The target was a probable bacterial molybdenum cofactor guanylyltransferase.

Target sequence: MCGTDRKGGIDVGIVLAGGRSSRMGRDKAGIVLGGRTFMERAIDALRPLCAEVWVVGRDGGKGEVRFLRDELPGLGPIGGLYTGLRALGDGRAIFAACDMPFLEPEVLKQLLGYHAEAVVFRLGGRVQPLPGVYNARLVERILGQVEAGERSLMALLRASFTAYVELSPSEARVLLDVDTPDDLGRAEGLPREEAWTSAG

Starting nanobody, numbered sequentially along the chain: QVQLAESGGGLVQPGGSLRLSCSASGGDFSRYSMGWYRQAPGKQRELVASIFSRGNSPTNYADSVKGRFTISRDNVEKRVYLEMNNLKPEDTAVYYCNARSAFDDYWGQGTQVTVSS

All structures and outcomes described here were computed, and none was tested experimentally.

## Round 1: F52V+S101D+D105E

In the binder's CDR2, F52 lay against target E71, L72, Y82 and L143. In CDR3, S101 grazed target R69 and E71, while D105 formed a salt bridge with R69 but sat near the target's like-charged D59. Together, the substitutions were predicted to improve binding, and this variant became the current lead.

V52 kept its hydrophobic partners, D101 remained peripheral, and E105 held the salt bridge clear of D59. Binder T59 replaced P58 against target V146, and binder R100 reached target P73 and the D70 backbone. No single substitution could be credited.

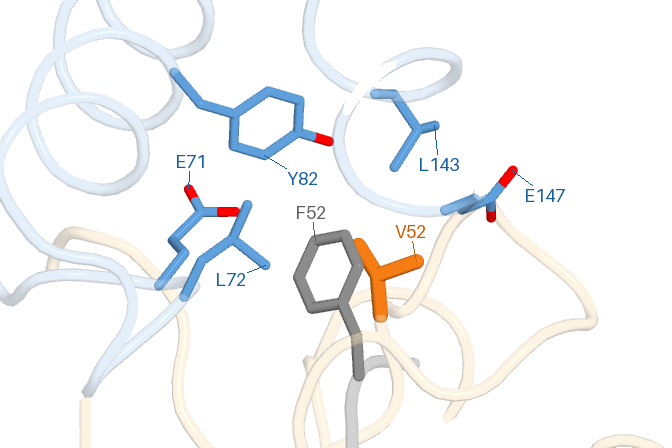
F52V beside target E71, L72, Y82 and L143, with the old side chain gray, the new one orange and target residues blue. The close-ups each come from a single predicted structure, whose polar contacts are dashed; the text counts only contacts that most of the models share.

## Round 2: D101E+F103D+E105D

Within CDR3, D101 was peripheral, F103 rested on target L68, and E105 paired with target R69. The combination was flagged for a large predicted affinity loss and was dropped. It could not be placed reliably on the target, possibly because a carboxylate suited L68 poorly, although F103D was not tested alone.

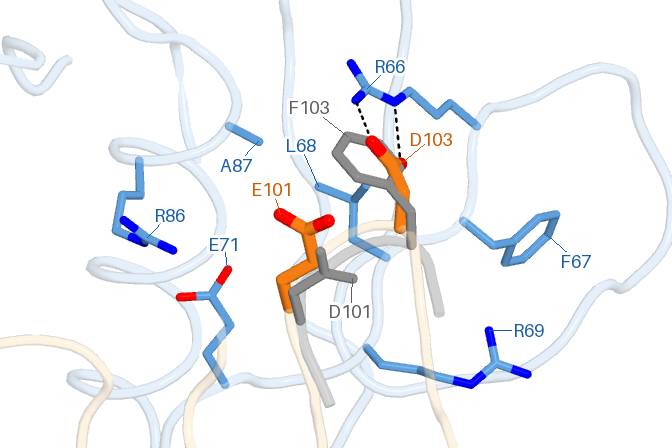
F103D and D101E near target L68, R69 and A87.

## Round 3: A102Y

Binder A102, in CDR3, touched target L68 and shared a backbone hydrogen bond with R69. When introduced, tyrosine impaired predicted binding and was not kept. The binding mode became uncertain, suggesting too little room for a ring where the backbones met.

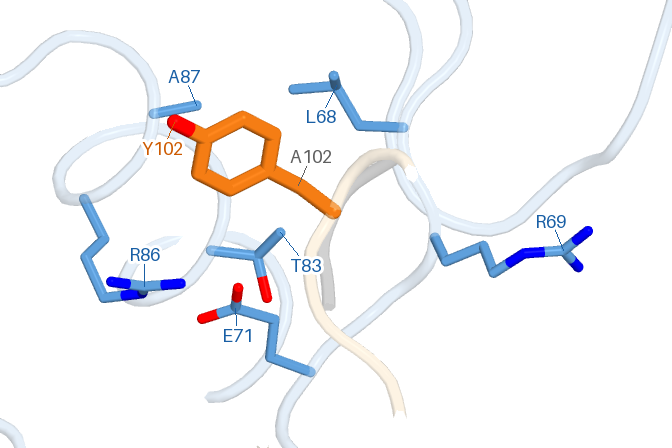
A102Y near target L68, R69 and E71.

## Round 4: A102L

Leucine was next placed at the same site beside target L68 and R69. The prediction was a severe impairment, leaving the current lead unchanged. No dependable complex emerged, so hydrophobic character apparently could not compensate for extra bulk.

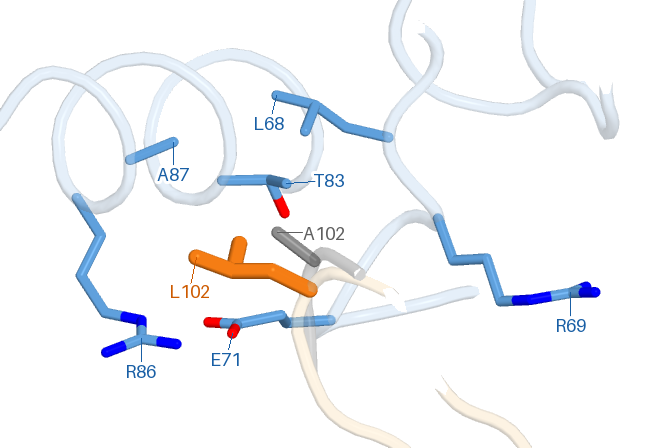
A102L near target L68, R69 and E71.

## Round 5: A102G

Glycine removed the methyl group with which A102 touched target L68. This tended to worsen modelled binding, and alanine stayed. G102 kept the backbone bond to R69 and added one to target E71, but lost L68, while binder R100 left target R69 and P73. Alanine probably offered useful packing without crowding.

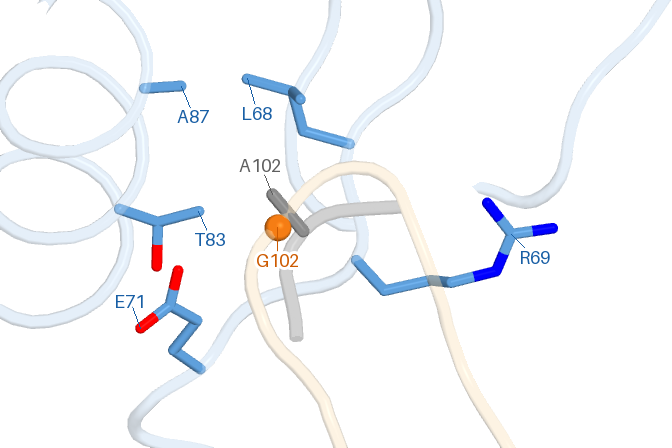
A102G near target L68, R69 and E71.

## Round 6: S33V+V52R+D104W

Binder S33 in CDR1 and D104 in CDR3 only brushed target E71 and R69, respectively, whereas V52 sat against target L72, Y82 and L143. The set raised the prospect of a large affinity loss and was discarded. Its placement was uncertain. Arginine in a largely hydrophobic patch was a plausible cause, though not an isolated one.

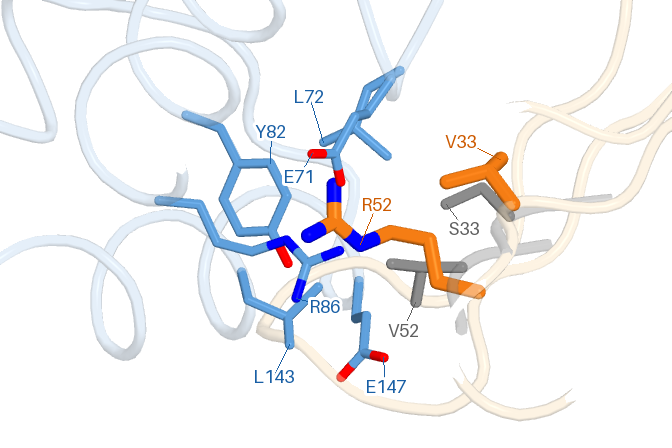
V52R and S33V, overlaid on the earlier design's pose, near target E71, L72, Y82 and L143.

## Round 7: R100Q

In CDR3, R100 lay along target R69, E71 and P73 and hydrogen-bonded to the D70 backbone. Introducing glutamine weakened predicted binding, so arginine remained. The variant had no trustworthy binding mode, perhaps because this acidic loop favored a longer, positively charged partner.

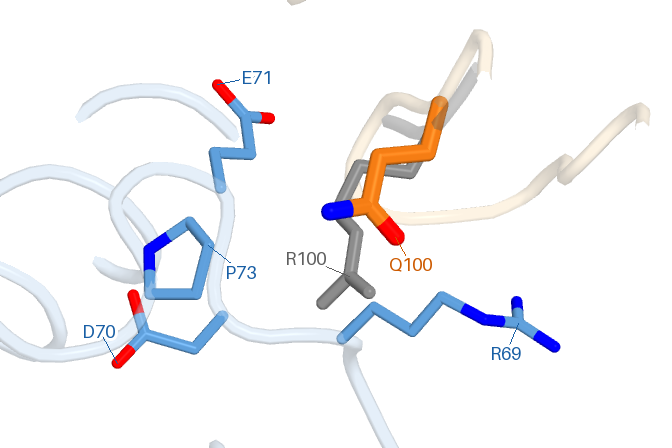
R100Q beside target R69, D70, E71 and P73.

## Round 8: S53G+R54L+N56S

In CDR2, S53 and N56 made marginal contact with target R86 and E147, respectively. R54 touched target L143 and formed a salt bridge with E140, despite lying near R86. A severe impairment was predicted, and the set was rejected. No reliable complex was obtained; loss of the salt bridge or greater loop flexibility from glycine may have contributed.

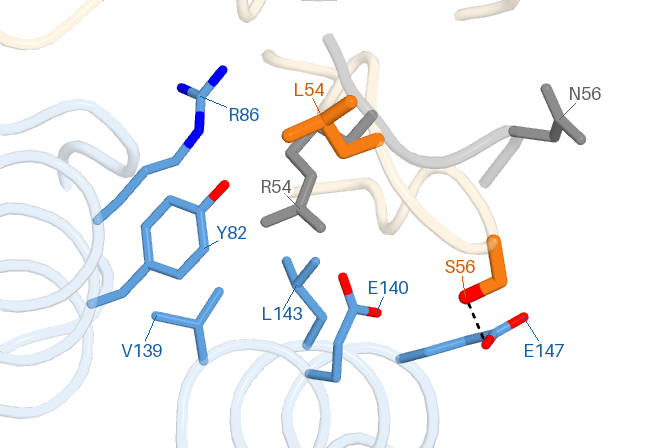
R54L and N56S near target R86, E140, L143 and E147.

## Round 9: R100H

Histidine replaced the arginine spanning target R69 to P73. It tended to worsen computed binding and was not adopted. H100 preserved the packing, but hydrogen-bonded to the backbone of target E71 instead of D70. Arginine's reach and charge again seemed to matter.

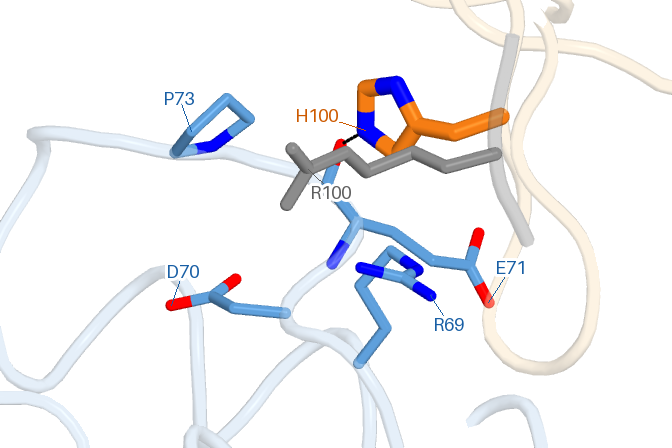
R100H beside target R69, D70, E71 and P73.

## Round 10: T59V

Binder T59, in CDR2, rested against target V146. Valine was flagged for a predicted affinity gain and entered the current lead. It retained V146, reached target L75 and made a backbone hydrogen bond to target R151, although binder L47 lost target P73. Exchanging a hydroxyl for a methyl probably suited these nonpolar surroundings.

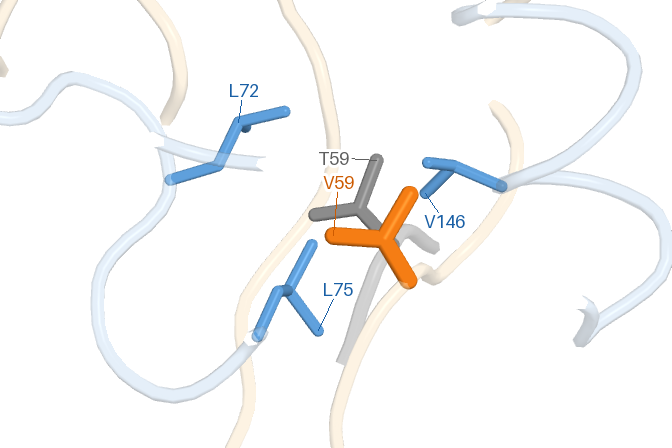
T59V among target L72, L75 and V146.

## Round 11: S53R+V59A+E105D

Binder S53 skimmed target E71, Y82 and R86, V59 contacted target L75, V146 and R151, and E105 paired with target R69. Introduced together, the substitutions improved predicted binding and were all carried forward.

R53 hydrogen-bonded to target Y82, formed a salt bridge with E140 and lay against R86 despite their shared charge. A59 made only light contact, and D105 preserved the R69 salt bridge. The new interactions at position 53 may have outweighed the losses at 59, but their contributions were not separated.

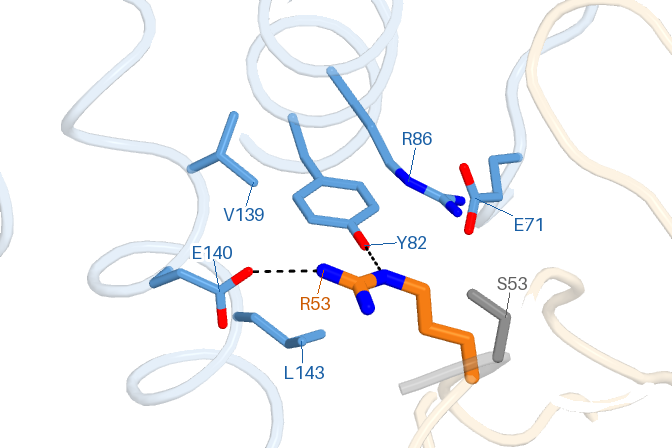
S53R near target Y82, R86 and E140.

## Round 12: R53Y

Binder R53 had engaged target Y82 and E140 while pressing against R86. Tyrosine brought a predicted improvement and joined the current lead. Y53 gave up the hydrogen bond and salt bridge but stayed on R86, and binder A59 settled against target L72. A neutral ring probably retained the packing without the charge repulsion.

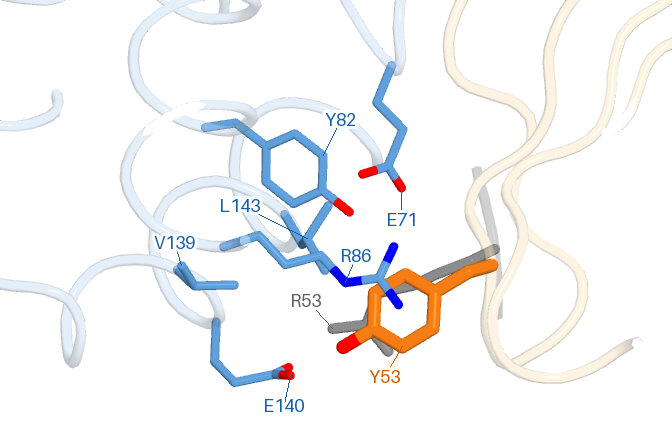
R53Y near target Y82, R86 and E140.

## Round 13: R100Y

Binder R100 now touched target E71 and still bonded to the D70 backbone. Tyrosine was expected to worsen binding sharply and was set aside. The complex could not be modelled with confidence, consistent with a need for a long, flexible cation.

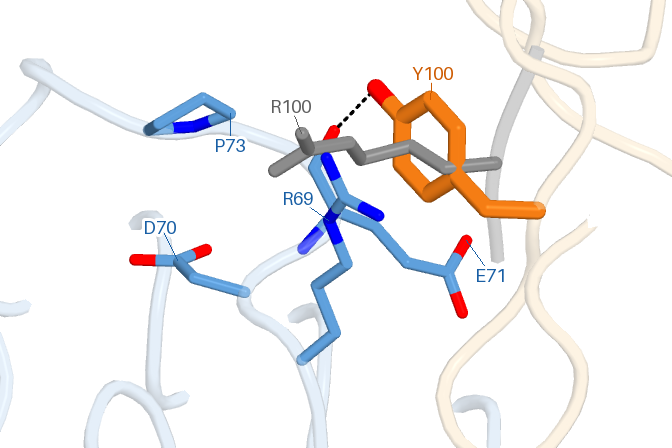
R100Y beside target D70, E71 and P73.

## Round 14: A59T

Binder A59 touched target L72 and bonded through its backbone to R151. Restoring threonine signalled a possible affinity loss in the model, so alanine was retained. T59 contacted target L72 and V146 but lacked the R151 bond, as it had earlier. Nonpolar side chains seemed to position this backbone better.

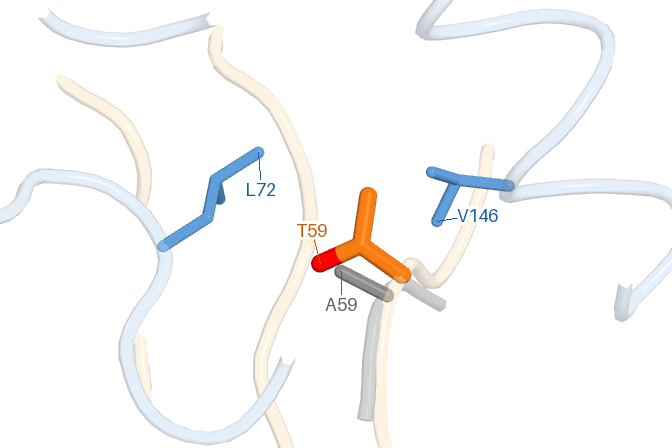
A59T beside target L72 and V146.

## Round 15: S50R

Binder S50, in CDR2, made only glancing contact with target L72. When introduced, arginine greatly impaired predicted binding and was rejected. No credible placement was found, perhaps because a long, charged side chain could not fit beside that leucine.

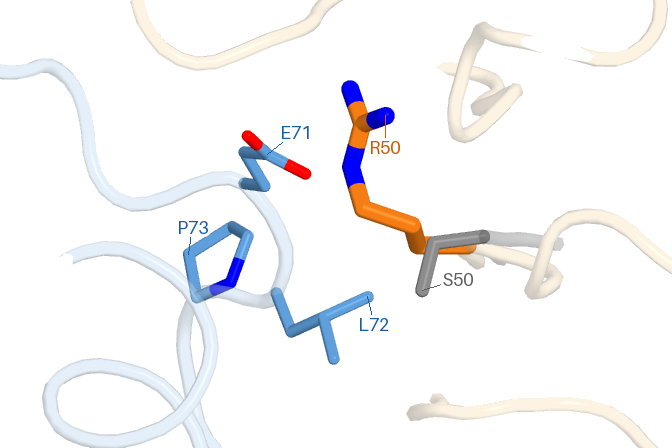
S50R near target E71, L72 and P73.

## Round 16: R100H

Histidine was revisited in the current lead, where R100 engaged target D70 and E71. This time the predicted impairment was large, and arginine again stayed. Unlike in round 9, the binding mode was unresolved, and the contacts did not explain the greater penalty.

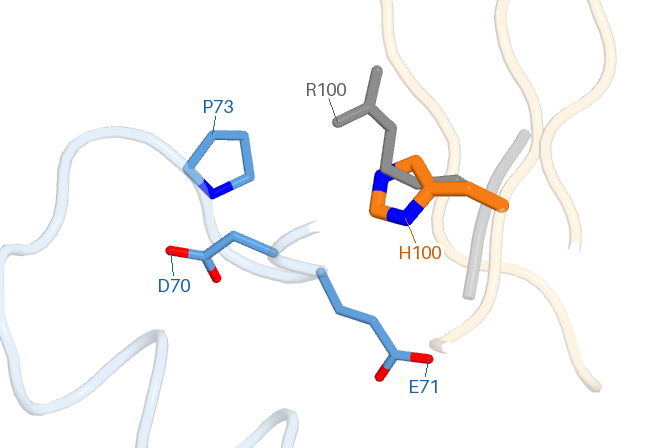
R100H beside target D70, E71 and P73.

## Round 17: V52L+Y53E+A102Q

Binder V52 touched target L143, Y53 rested on target R86, and A102 adjoined target L68 and R69. The combination was computed to worsen binding greatly and was not kept. It could not be positioned reliably. Crowding at 102 would fit earlier rounds, though the other substitutions may have contributed.

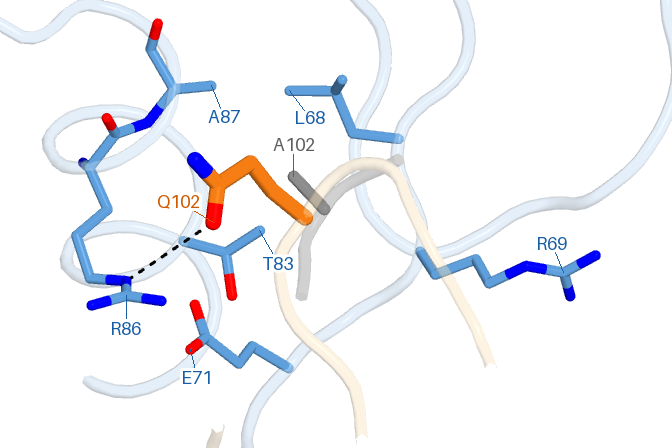
A102Q near target L68, R69 and E71.

## The final design and the target's preferences

The best design came from round 12 and differed from the start by F52V+S53Y+T59A+S101D. It was predicted to bind far better, with a confidently modelled interface.

Final sequence: QVQLAESGGGLVQPGGSLRLSCSASGGDFSRYSMGWYRQAPGKQRELVASIVYRGNSPANYADSVKGRFTISRDNVEKRVYLEMNNLKPEDTAVYYCNARDAFDDYWGQGTQVTVSS

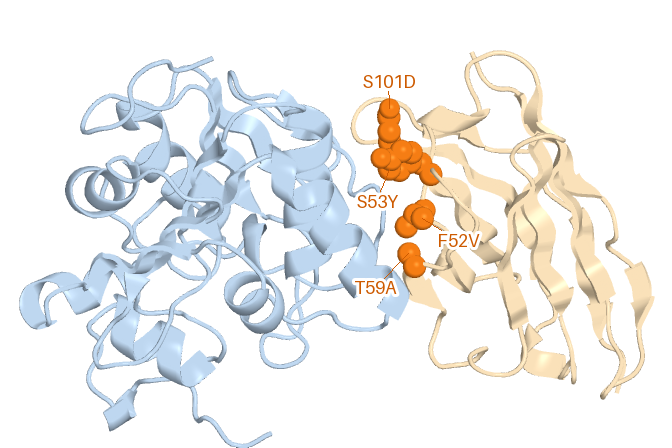
The final complex, with the target pale blue, the binder pale orange and side chains differing from the start as orange spheres.

Along target residues 68 to 71, the predictions favored a CDR3 with arginine at 100, bonding to the D70 backbone, and alanine at 102, fitting against L68 while its backbone paired with R69. Binder F103 covered target L68 and A87, and either aspartate or glutamate at 105 could pair with R69.

In CDR2, they favored tyrosine at 53 against target R86 and a small nonpolar residue at 59 near target L72, with its backbone bonded to R151. Binder V52 and R54 covered target L143, and R54 formed salt bridges with E140 and E147, although neither position was varied alone. Framework N60, never substituted, hydrogen-bonded to target R151 and the P73 and G74 backbone.

The predictions argued against glutamine, histidine or tyrosine at binder position 100, bulky residues or glycine at 102, threonine at 59 and arginine at 50. More tentatively, they discouraged charged side chains at 52 and 103, which faced the target's hydrophobic patches.